Interviewer: The target is a bacterial DUF4332 domain-containing protein: MGNGTTRKRVIKYTEVKKKMATKKERTRSYPIKTIEGINKVHAGKLARVDIKTTGALLKHSITRRDREELAKKAGISKKLILEWANLSDLLRIKGVGEEYSDMLEEVGVDTVKELKMRNVGNLHPAIKNYCDKSRLVRKAPSQKQVASWITQAKVMKPMLKY

The starting nanobody, numbered sequentially rather than by an antibody scheme, is: QVQLQESGGGLVQAGGSLRLSCAASGRLFSVKAMGWFRQAPGKEREFVAAIRIVGGITYDADSVKGRFAISRDNAKNTVYLQMNSLKPEDTAVYYCAAKLTRLDEFGEEDMNYWGQGTQVTVSS

The predicted pose of the binder on its target:
């Protein structure tokens, strides 16, 4: 009997569970009403085709053909479907909620694809100027927050195809 | 939730001027444009003017071009409609509206929120 052998517990099940939970946190999804431009009528039309979350909208909007088919089935313009798919994609970024996703759209960052190509030194001043002029956003994000969003965009798996 | 409150309506003689105000409150971060519609008795509500929050690009209906000017005071979240050279056919209830999408379409169905309206009456 080896006294130098401590109680070795194998807790592999718990470690597997943690890895699975971490993997699932990469895909953020919110109630569809998180997108303020989606009114009650639009939400009803989307619900009829089983779209009740931003994740579901994004998954059904990946290609141009997907968006055209969804628009036809839901009775919603394809331009609105694309706009809301882009917002749903931006909402996948940690730290980007409904307020900041709308802000990014207004400073010309409509998509995750655009965000990953932006320079923080140019983007953060543009955001600050928008927040100062429009006064719609309660608190402008810091330069470090914007840099974090760009870094996340660069490593995220792309979903939307244009 | 966006709330819109119009003010400044009233009675004015033809050829006169009037300035309408629309104060916006609530969760404004999604507002992309604000504008004005009008509805004369027995007619459908029609577009008058709109302004984009970012960039301040304005849009005018042909019937009011050169006579009406829309502007925005960002500090007060207030949009104005300056109406000059008023005609009896400008008589209507004027509605403020807010748009929460980026589409460049300003039909009644494209607006997300509406004010209660203010009466403008232009007498001969």
């Amino acid at each position: 009997m080896g006294n130098g052998t401590t109680r070795k517990r194998v807790i592999k099940y718990t470690e597997v569970k943690k890895k699975m939970a971490t993997k699932k946190e990469r895909t953020r999804s919110y109630p569809i009403k998180t997108i303020e431009g989606i009114n009650k009528v639009h939400a009803g039309k989307l619900a009829r085709v089983d779209i009740k979350t931003t994740g579901a909208l994004l998954k059904h909007s990946i290609t141009r053909r997907d968006r055209e088919e969804l628009a036809k089935k839901a009775g919603i313009s394809k331009k609105l479907i694309l706009e809301w798919a882009n917002l749903s994609d931006l909402l996948r970024i940690k730290g980007v909620g409904e307020e900041y996703s709308d802000m990014l759209e207004e400073v010309g960052v409509d998509t995750v694809k655009e965000l990953k190509m932006r320079n923080v030194g140019n983007l953060h001043p543009a955001i600050k100027n928008y927040c100062d002029k429009s006064r719609l956003v309660r608190k402008a994000p810091s330069q470090k927050q914007v840099a974090s969003w760009i870094t996340q965009a660069k490593v995220m798996k792309p979903m939307l195809k244009y | 939730q966006v709330q819109l409150q119009e003010s400044g309506g009233g009675l004015v003689q033809a050829g006169g001027s009037l300035r309408l105000s629309c104060a916006a409150s609530g969760r404004l971060f999604s507002v992309k444009a604000m504008g004005w519609f009008r509805q004369a008795p027995g007619k459908e509500r029609e577009f008058v003017a709109a302004i984009r929050i970012v960039g301040g690009i304005t849009y005018d209906a042909d019937s009011v071009k050169g006579r009406f000017a829309i502007s925005r005071d960002n500090a007060k979240n207030t949009v104005y409609l300056q109406m000059n050279s008023l005609k009896p056919e400008d008589t209507a209830v004027y509605y403020c509206a807010a748009k929460l999408t980026r589409l460049d379409e300003f039909g009644e169905e494209d607006m997300n929120y509406w004010g209660q309206g203010t009466q403008v009456t232009v007498s001969s």

What is the site like?

Designer: Largely acidic. The binder's CDR1 loop faces target Glu36, Glu98, Glu99 and Asp102, while CDR3 reaches target Gly37, Lys79, Leu80 and Glu83. All structures and outcomes here are computed, with no experimental support.

Interviewer: How does the first trial, Arg52→Ala + Val54→Ile + Leu103→Pro + Asn112→Asp, affect the binder's affinity?

Designer: Arg52 has no steady contact. Val54 rests against target Glu106 and Tyr130, Leu103 meets target Lys79 and Leu80, and Asn112 hydrogen-bonds to target Gly37's backbone. Predicted affinity falls sharply, with no reliable pose, so the start remains the running best. Proline may distort CDR3, but no replacement is isolated.

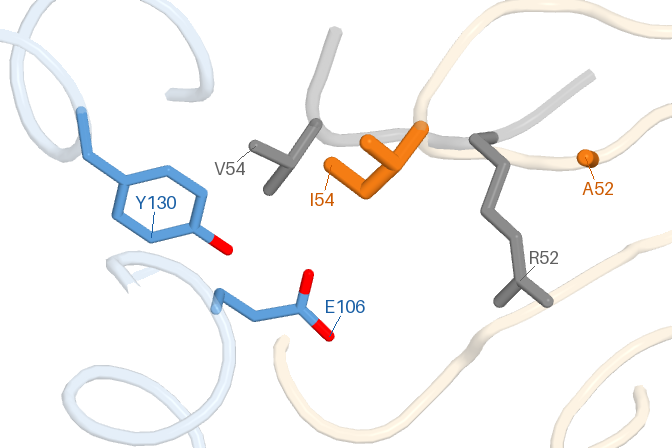
Val54→Ile and Arg52→Ala with target Glu106 and Tyr130; old side chains are gray, new ones orange and target residues blue. Only one of the repeated predictions is pictured each time, with dashes for its possible hydrogen bonds; the text goes by what most predictions agree on, which may be fewer bonds.

Interviewer: Is Glu109→Leu likely to gain or lose affinity?

Designer: Glu109, in CDR3, has no steady partner. A gain is predicted, making this the running best. Leucine only grazes target Asn39 and His42, so the contacts don't explain it.

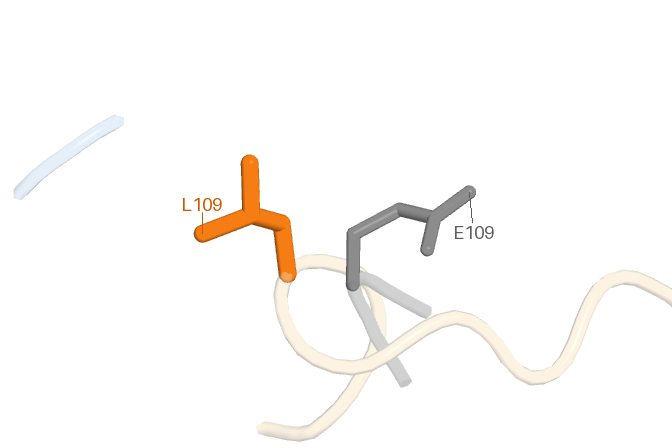
Glu109→Leu, with no target residue near enough to draw.

Interviewer: Should Ser30→Gly + Val31→Asn + Leu100→Gln + Leu103→Tyr be avoided?

Designer: Ser30 and Leu100 touch target Glu36, Ser30 hydrogen-bonds to target Asp102, Val31 brushes target Leu136, and Leu103 meets target Lys79 and Leu80. Yes, predicted binding drops steeply. Without a trustworthy pose, the cause is unclear.

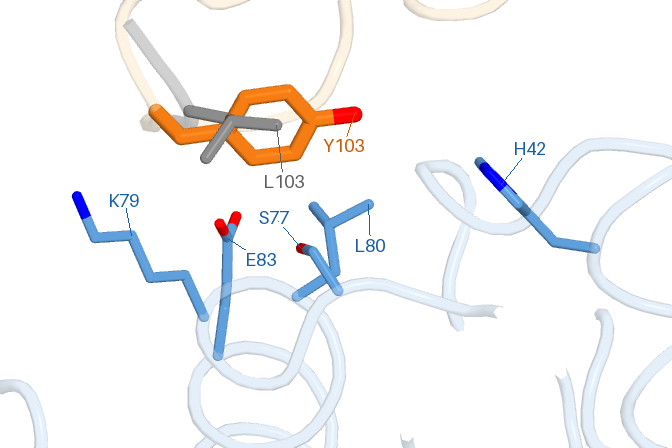
Leu103→Tyr with target His42, Ser77, Lys79, Leu80 and Glu83.

Interviewer: Does Thr101→Arg + Arg102→Phe + Leu103→Val + Leu109→Phe raise binding?

Designer: Thr101 and Leu103 share target Leu80, Arg102 forms salt bridges with target Glu105, Glu106 and Asp110, and Leu109 skims target Asn39 and His42. No, it greatly lowers predicted binding, leaving no dependable pose. Removing a positive charge from among acids plausibly contributes.

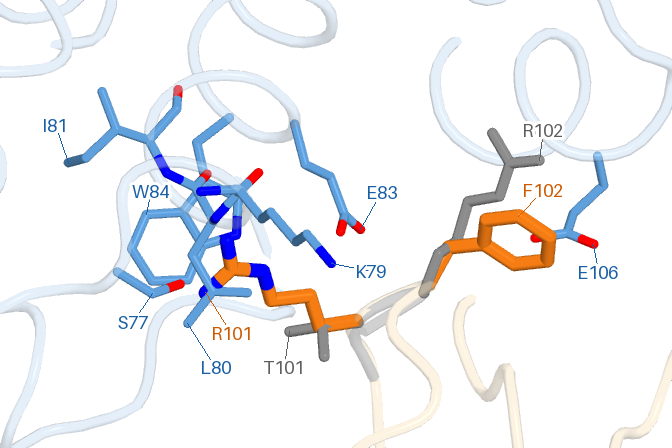
Thr101→Arg and Arg102→Phe with target Leu80, Glu83, Trp84 and Glu106.

Interviewer: What is the effect of Leu28→Phe + Phe29→Trp + Ile53→Val + Met111→Tyr?

Designer: Leu28 grazes target Leu136, which Ile53 leans on. Phe29 lies against target Glu36, Glu98 and Glu99, and Met111 brushes target Asn39. Computed affinity decreases greatly, and the binder's placement becomes uncertain. The larger rings might crowd CDR1.

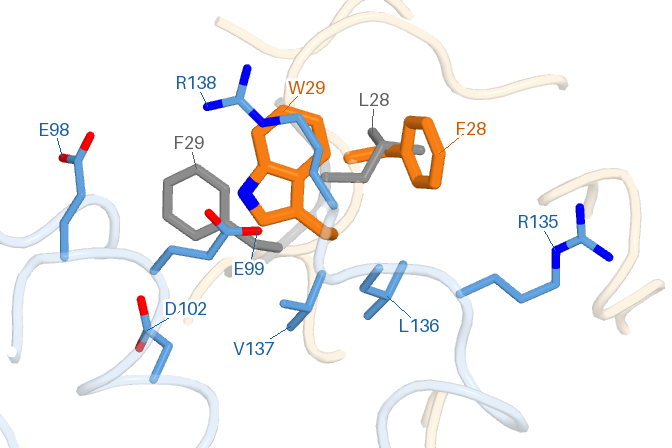
Phe29→Trp and Leu28→Phe with target Glu98, Glu99 and Leu136.

Interviewer: Would Leu28→Ala alone gain or lose affinity?

Designer: Leu28 only just reaches target Leu136. A large loss is predicted, with no credible pose. So faint a contact hardly explains that; perhaps this side chain supports the loop's shape.

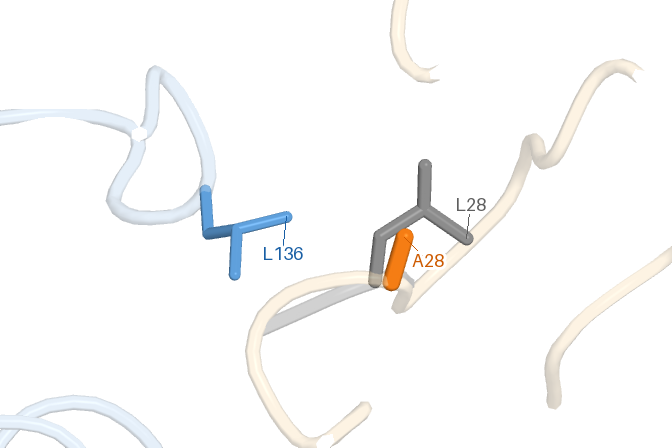
Leu28→Ala with target Leu136.

Interviewer: Is Phe29→Tyr + Asp110→Gln one to avoid?

Designer: Phe29 sits against target Glu36, Glu98 and Glu99, while binder Asp110 lacks a steady contact. On this running best, yes: modelled binding drops heavily. No reliable pose emerges to show why.

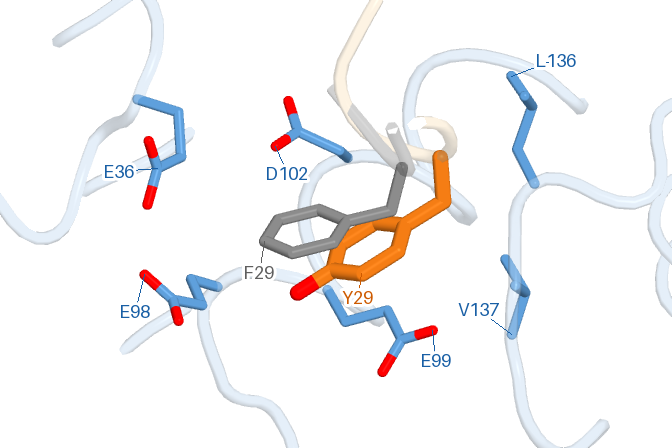
Phe29→Tyr with target Glu36, Glu98, Glu99 and Leu136.

Interviewer: Say whether Phe29→Tyr + Ser30→Arg raises binding.

Designer: Phe29 meets those same glutamates, and Ser30 touches target Glu36 and hydrogen-bonds to target Asp102. It doesn't; predicted binding is far lower and the pose unresolved. Arginine ought to suit these acids, so charge matching alone seems insufficient.

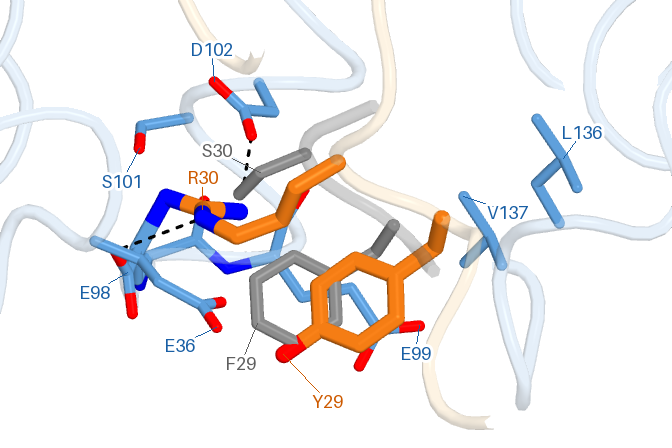
Phe29→Tyr and Ser30→Arg with target Glu36, Glu98, Glu99 and Asp102.

Interviewer: Evaluate Phe29→Val + Ile53→Phe + Leu100→Ile + Asn112→Asp.

Designer: Phe29 lies on the target's glutamates, Ile53 on its Leu136 and Leu100 on its Glu36, while Asn112 bonds to its Gly37 backbone. Expected affinity decreases sharply. There is no convincing pose, and the blame cannot be divided.

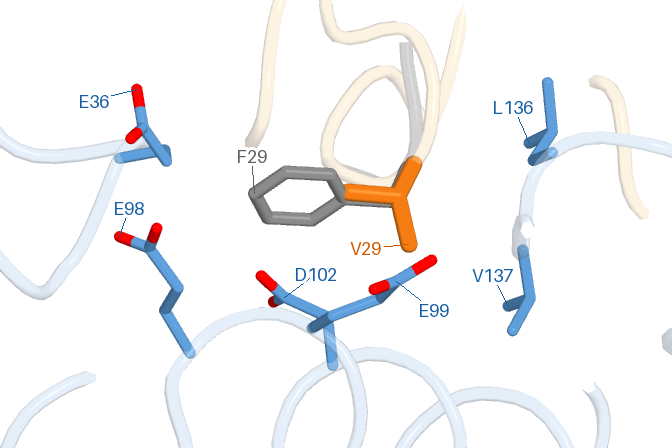
Phe29→Val with target Glu36, Glu98 and Glu99.

Interviewer: Is Leu28→Ile + Phe29→Tyr + Ser30→Arg + Leu103→Val likely to gain or lose?

Designer: Leu28 grazes target Leu136, Phe29 and Ser30 face the acidic patch, and Leu103 meets target Lys79 and Leu80. It is predicted to gain affinity and becomes the running best.

The pose shifts. Arg30 forms salt bridges with target Glu36, Glu98 and Asp102, while Tyr29 hydrogen-bonds to target Glu99 and rests on target Leu136. Val103 keeps leucine's partners and adds a backbone hydrogen bond to target Glu83. Ile28 has no steady contact. Elsewhere, binder Arg27 trades target Glu98 for Glu99, Arg102 gains a bridge to target Glu83, and Lys32 loses one to target Glu105.

Since the tyrosine and arginine pair fares badly by itself, Ile28, Val103 or both probably allow an arrangement in which it fits.

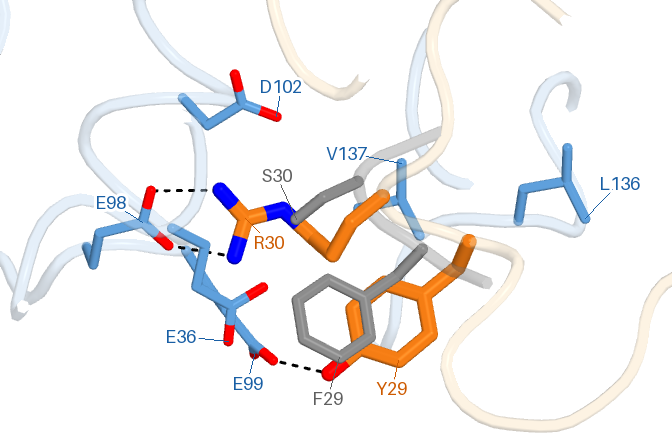
Phe29→Tyr and Ser30→Arg with target Glu36, Glu98, Glu99, Asp102 and Leu136.

Interviewer: Should Tyr29→Phe + Asp110→Trp be avoided?

Designer: Tyr29 bonds to target Glu99, and binder Asp110 skims target His42 and Leu80. Yes, predicted binding drops greatly. Phe29 retains only target Leu136, Trp110 lies against target Ser77 and Leu80, and Arg102 loses its bridge to target Glu83. Either the missing hydroxyl or tryptophan's bulk could be responsible.

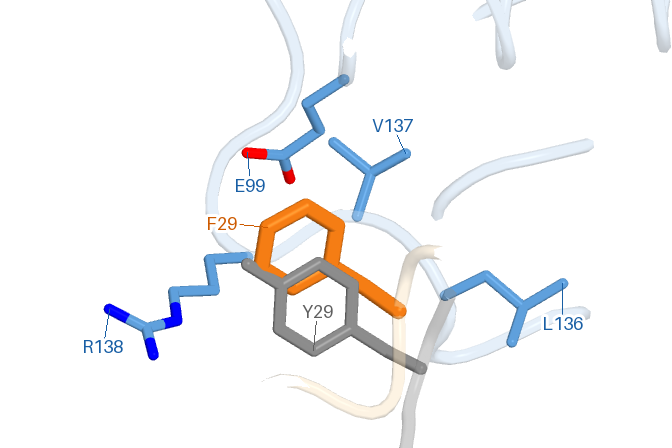
Tyr29→Phe with target Glu99, Leu136, Val137 and Arg138.

Interviewer: Does Lys32→Asn + Leu100→Ile + Arg102→Phe + Leu109→Asp raise binding?

Designer: Lys32 pairs with target Asp102, and Arg102 with target Glu83, Asp102 and Glu106. Leu100 covers target Glu36 and Gly37, while Leu109's backbone now bonds to target Asn39 and His42. No, computed binding is much lower, with no settled pose. Losing two positive charges against an acidic surface is a likely cause.

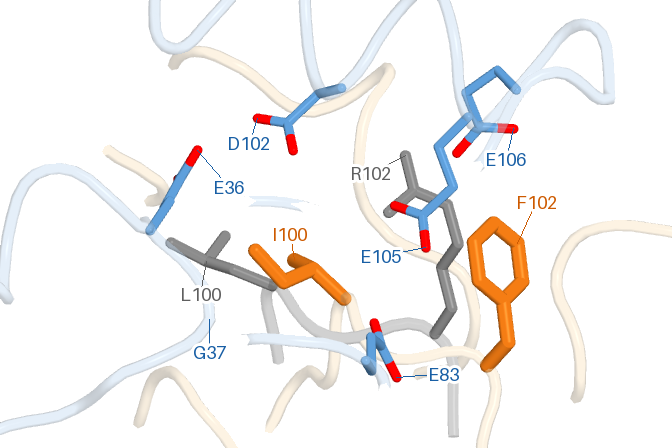
Arg102→Phe and Leu100→Ile with target Glu36, Gly37, Glu83, Asp102 and Glu106.

Interviewer: How does Lys32→Thr + Leu100→Phe affect affinity?

Designer: Lys32 bridges to target Asp102, and Leu100 covers target Glu36 and Gly37. Predicted affinity decreases steeply. Thr32 has no steady partner, Phe100 keeps only target Glu36, and binder Arg27 and Tyr29 lose their bonds to target Glu99. The disturbance seems to spread along CDR1.

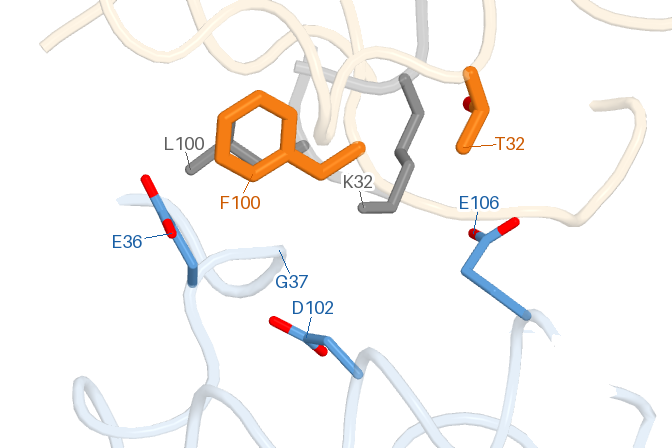
Leu100→Phe and Lys32→Thr with target Glu36, Gly37, Asp102 and Glu106.

Interviewer: Would Asn112→Gln gain or lose affinity?

Designer: Asn112 touches target Gly37 and hydrogen-bonds to its backbone. A loss is predicted. Glutamine keeps both interactions, so the contacts offer no explanation, though its extra length may fit less comfortably.

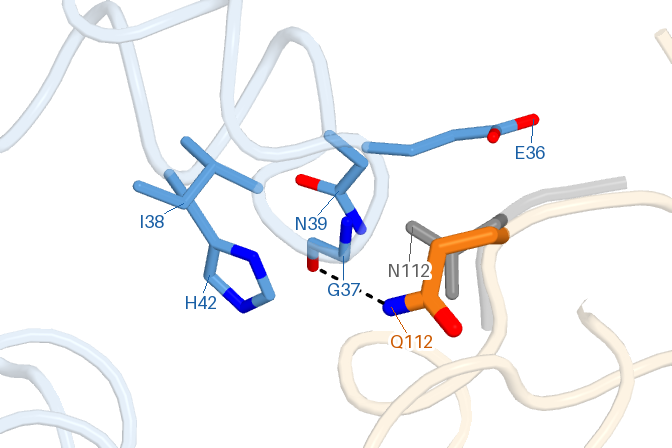
Asn112→Gln with target Glu36, Gly37 and Asn39.

Interviewer: Should Lys32→Thr alone be avoided?

Designer: Lys32 supplies a salt bridge to target Asp102. Yes, modelled binding drops. Threonine makes no steady contact, and Tyr29 loses its bond to target Glu99, although Arg27 regains target Glu98. Lysine's reach and charge probably both matter. The milder loss here suggests that Phe100 adds harm in the paired trial.

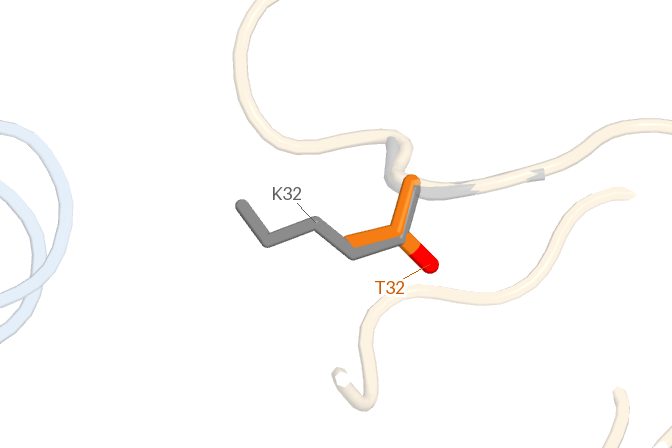
Lys32→Thr, with no target residue near enough to draw.

Interviewer: Say whether Leu100→Ile + Glu105→Gln raises binding.

Designer: Leu100 rests on target Glu36 and Gly37, and the binder's Glu105 hydrogen-bonds to target Ser77. It doesn't; it lowers predicted binding. Both replacements keep those contacts, but Arg30 no longer lies against target Glu99, nor Arg102 against target Glu106. Altered branching or charge may nudge the loops.

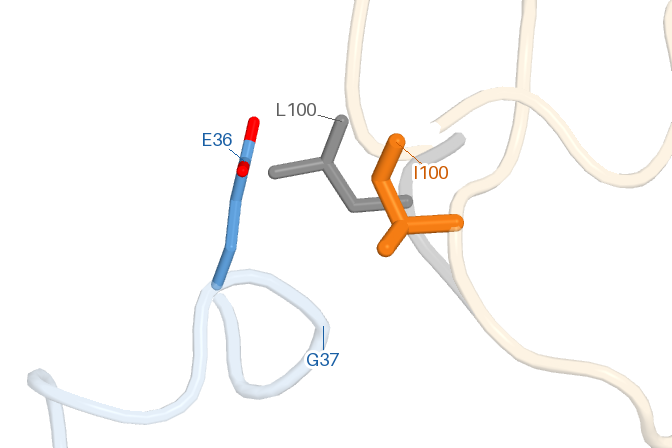
Leu100→Ile with target Glu36 and Gly37.

Interviewer: Evaluate the effect of Leu109→Glu + Asp110→Gln.

Designer: Leu109 touches target Val41 and bonds through its backbone to target Asn39 and His42. Binder Asp110 grazes target His42 and Leu80. Predicted affinity increases, giving a new running best.

Glu109 keeps the bond to target Asn39 and forms a salt bridge with target Lys45, while Gln110 stays peripheral. This restores the starting glutamate, which originally has no partner. The shifted pose or the neutral neighbour may make it useful, but neither replacement is isolated.

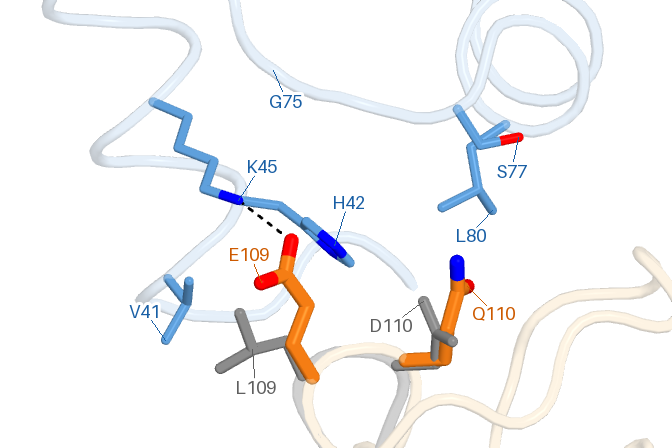
Leu109→Glu and Asp110→Gln with target Val41, His42, Lys45 and Leu80.

Interviewer: Which design is best overall?

Designer: That one, carrying Leu28→Ile + Phe29→Tyr + Ser30→Arg + Leu103→Val + Asp110→Gln. Its interface is confidently modelled, and its predicted binding is far better than the start's: QVQLQESGGGLVQAGGSLRLSCAASGRIYRVKAMGWFRQAPGKEREFVAAIRIVGGITYDADSVKGRFAISRDNAKNTVYLQMNSLKPEDTAVYYCAAKLTRVDEFGEEQMNYWGQGTQVTVSS

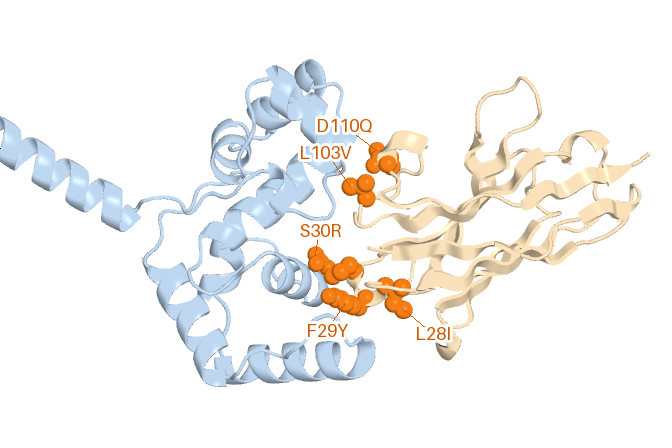
The final complex, target pale blue and binder pale orange, with side chains that differ from the start as orange spheres.

Interviewer: What does this target want from a binder?

Designer: The predictions favor long, positive side chains at binder positions 27, 30, 32 and 102, facing the target's acids, with Tyr29 bonding to target Glu99. Tyr29 and Arg30 help as part of a set with Ile28 and Val103.

In CDR3 they favor modestly sized Leu100, Thr101 and Val103 for packing, and the short amide of Asn112 at target Gly37. Acids suit the places where the target offers partners: binder Asp104, Glu105 and Glu109 meet target Lys79, Ser77 and Lys45 respectively.

They argue against alanine at 28, threonine at 32 and glutamine at 112. Combinations that put aromatic rings at 100, 102, 103 or 110 also fare poorly, though no single ring can be blamed.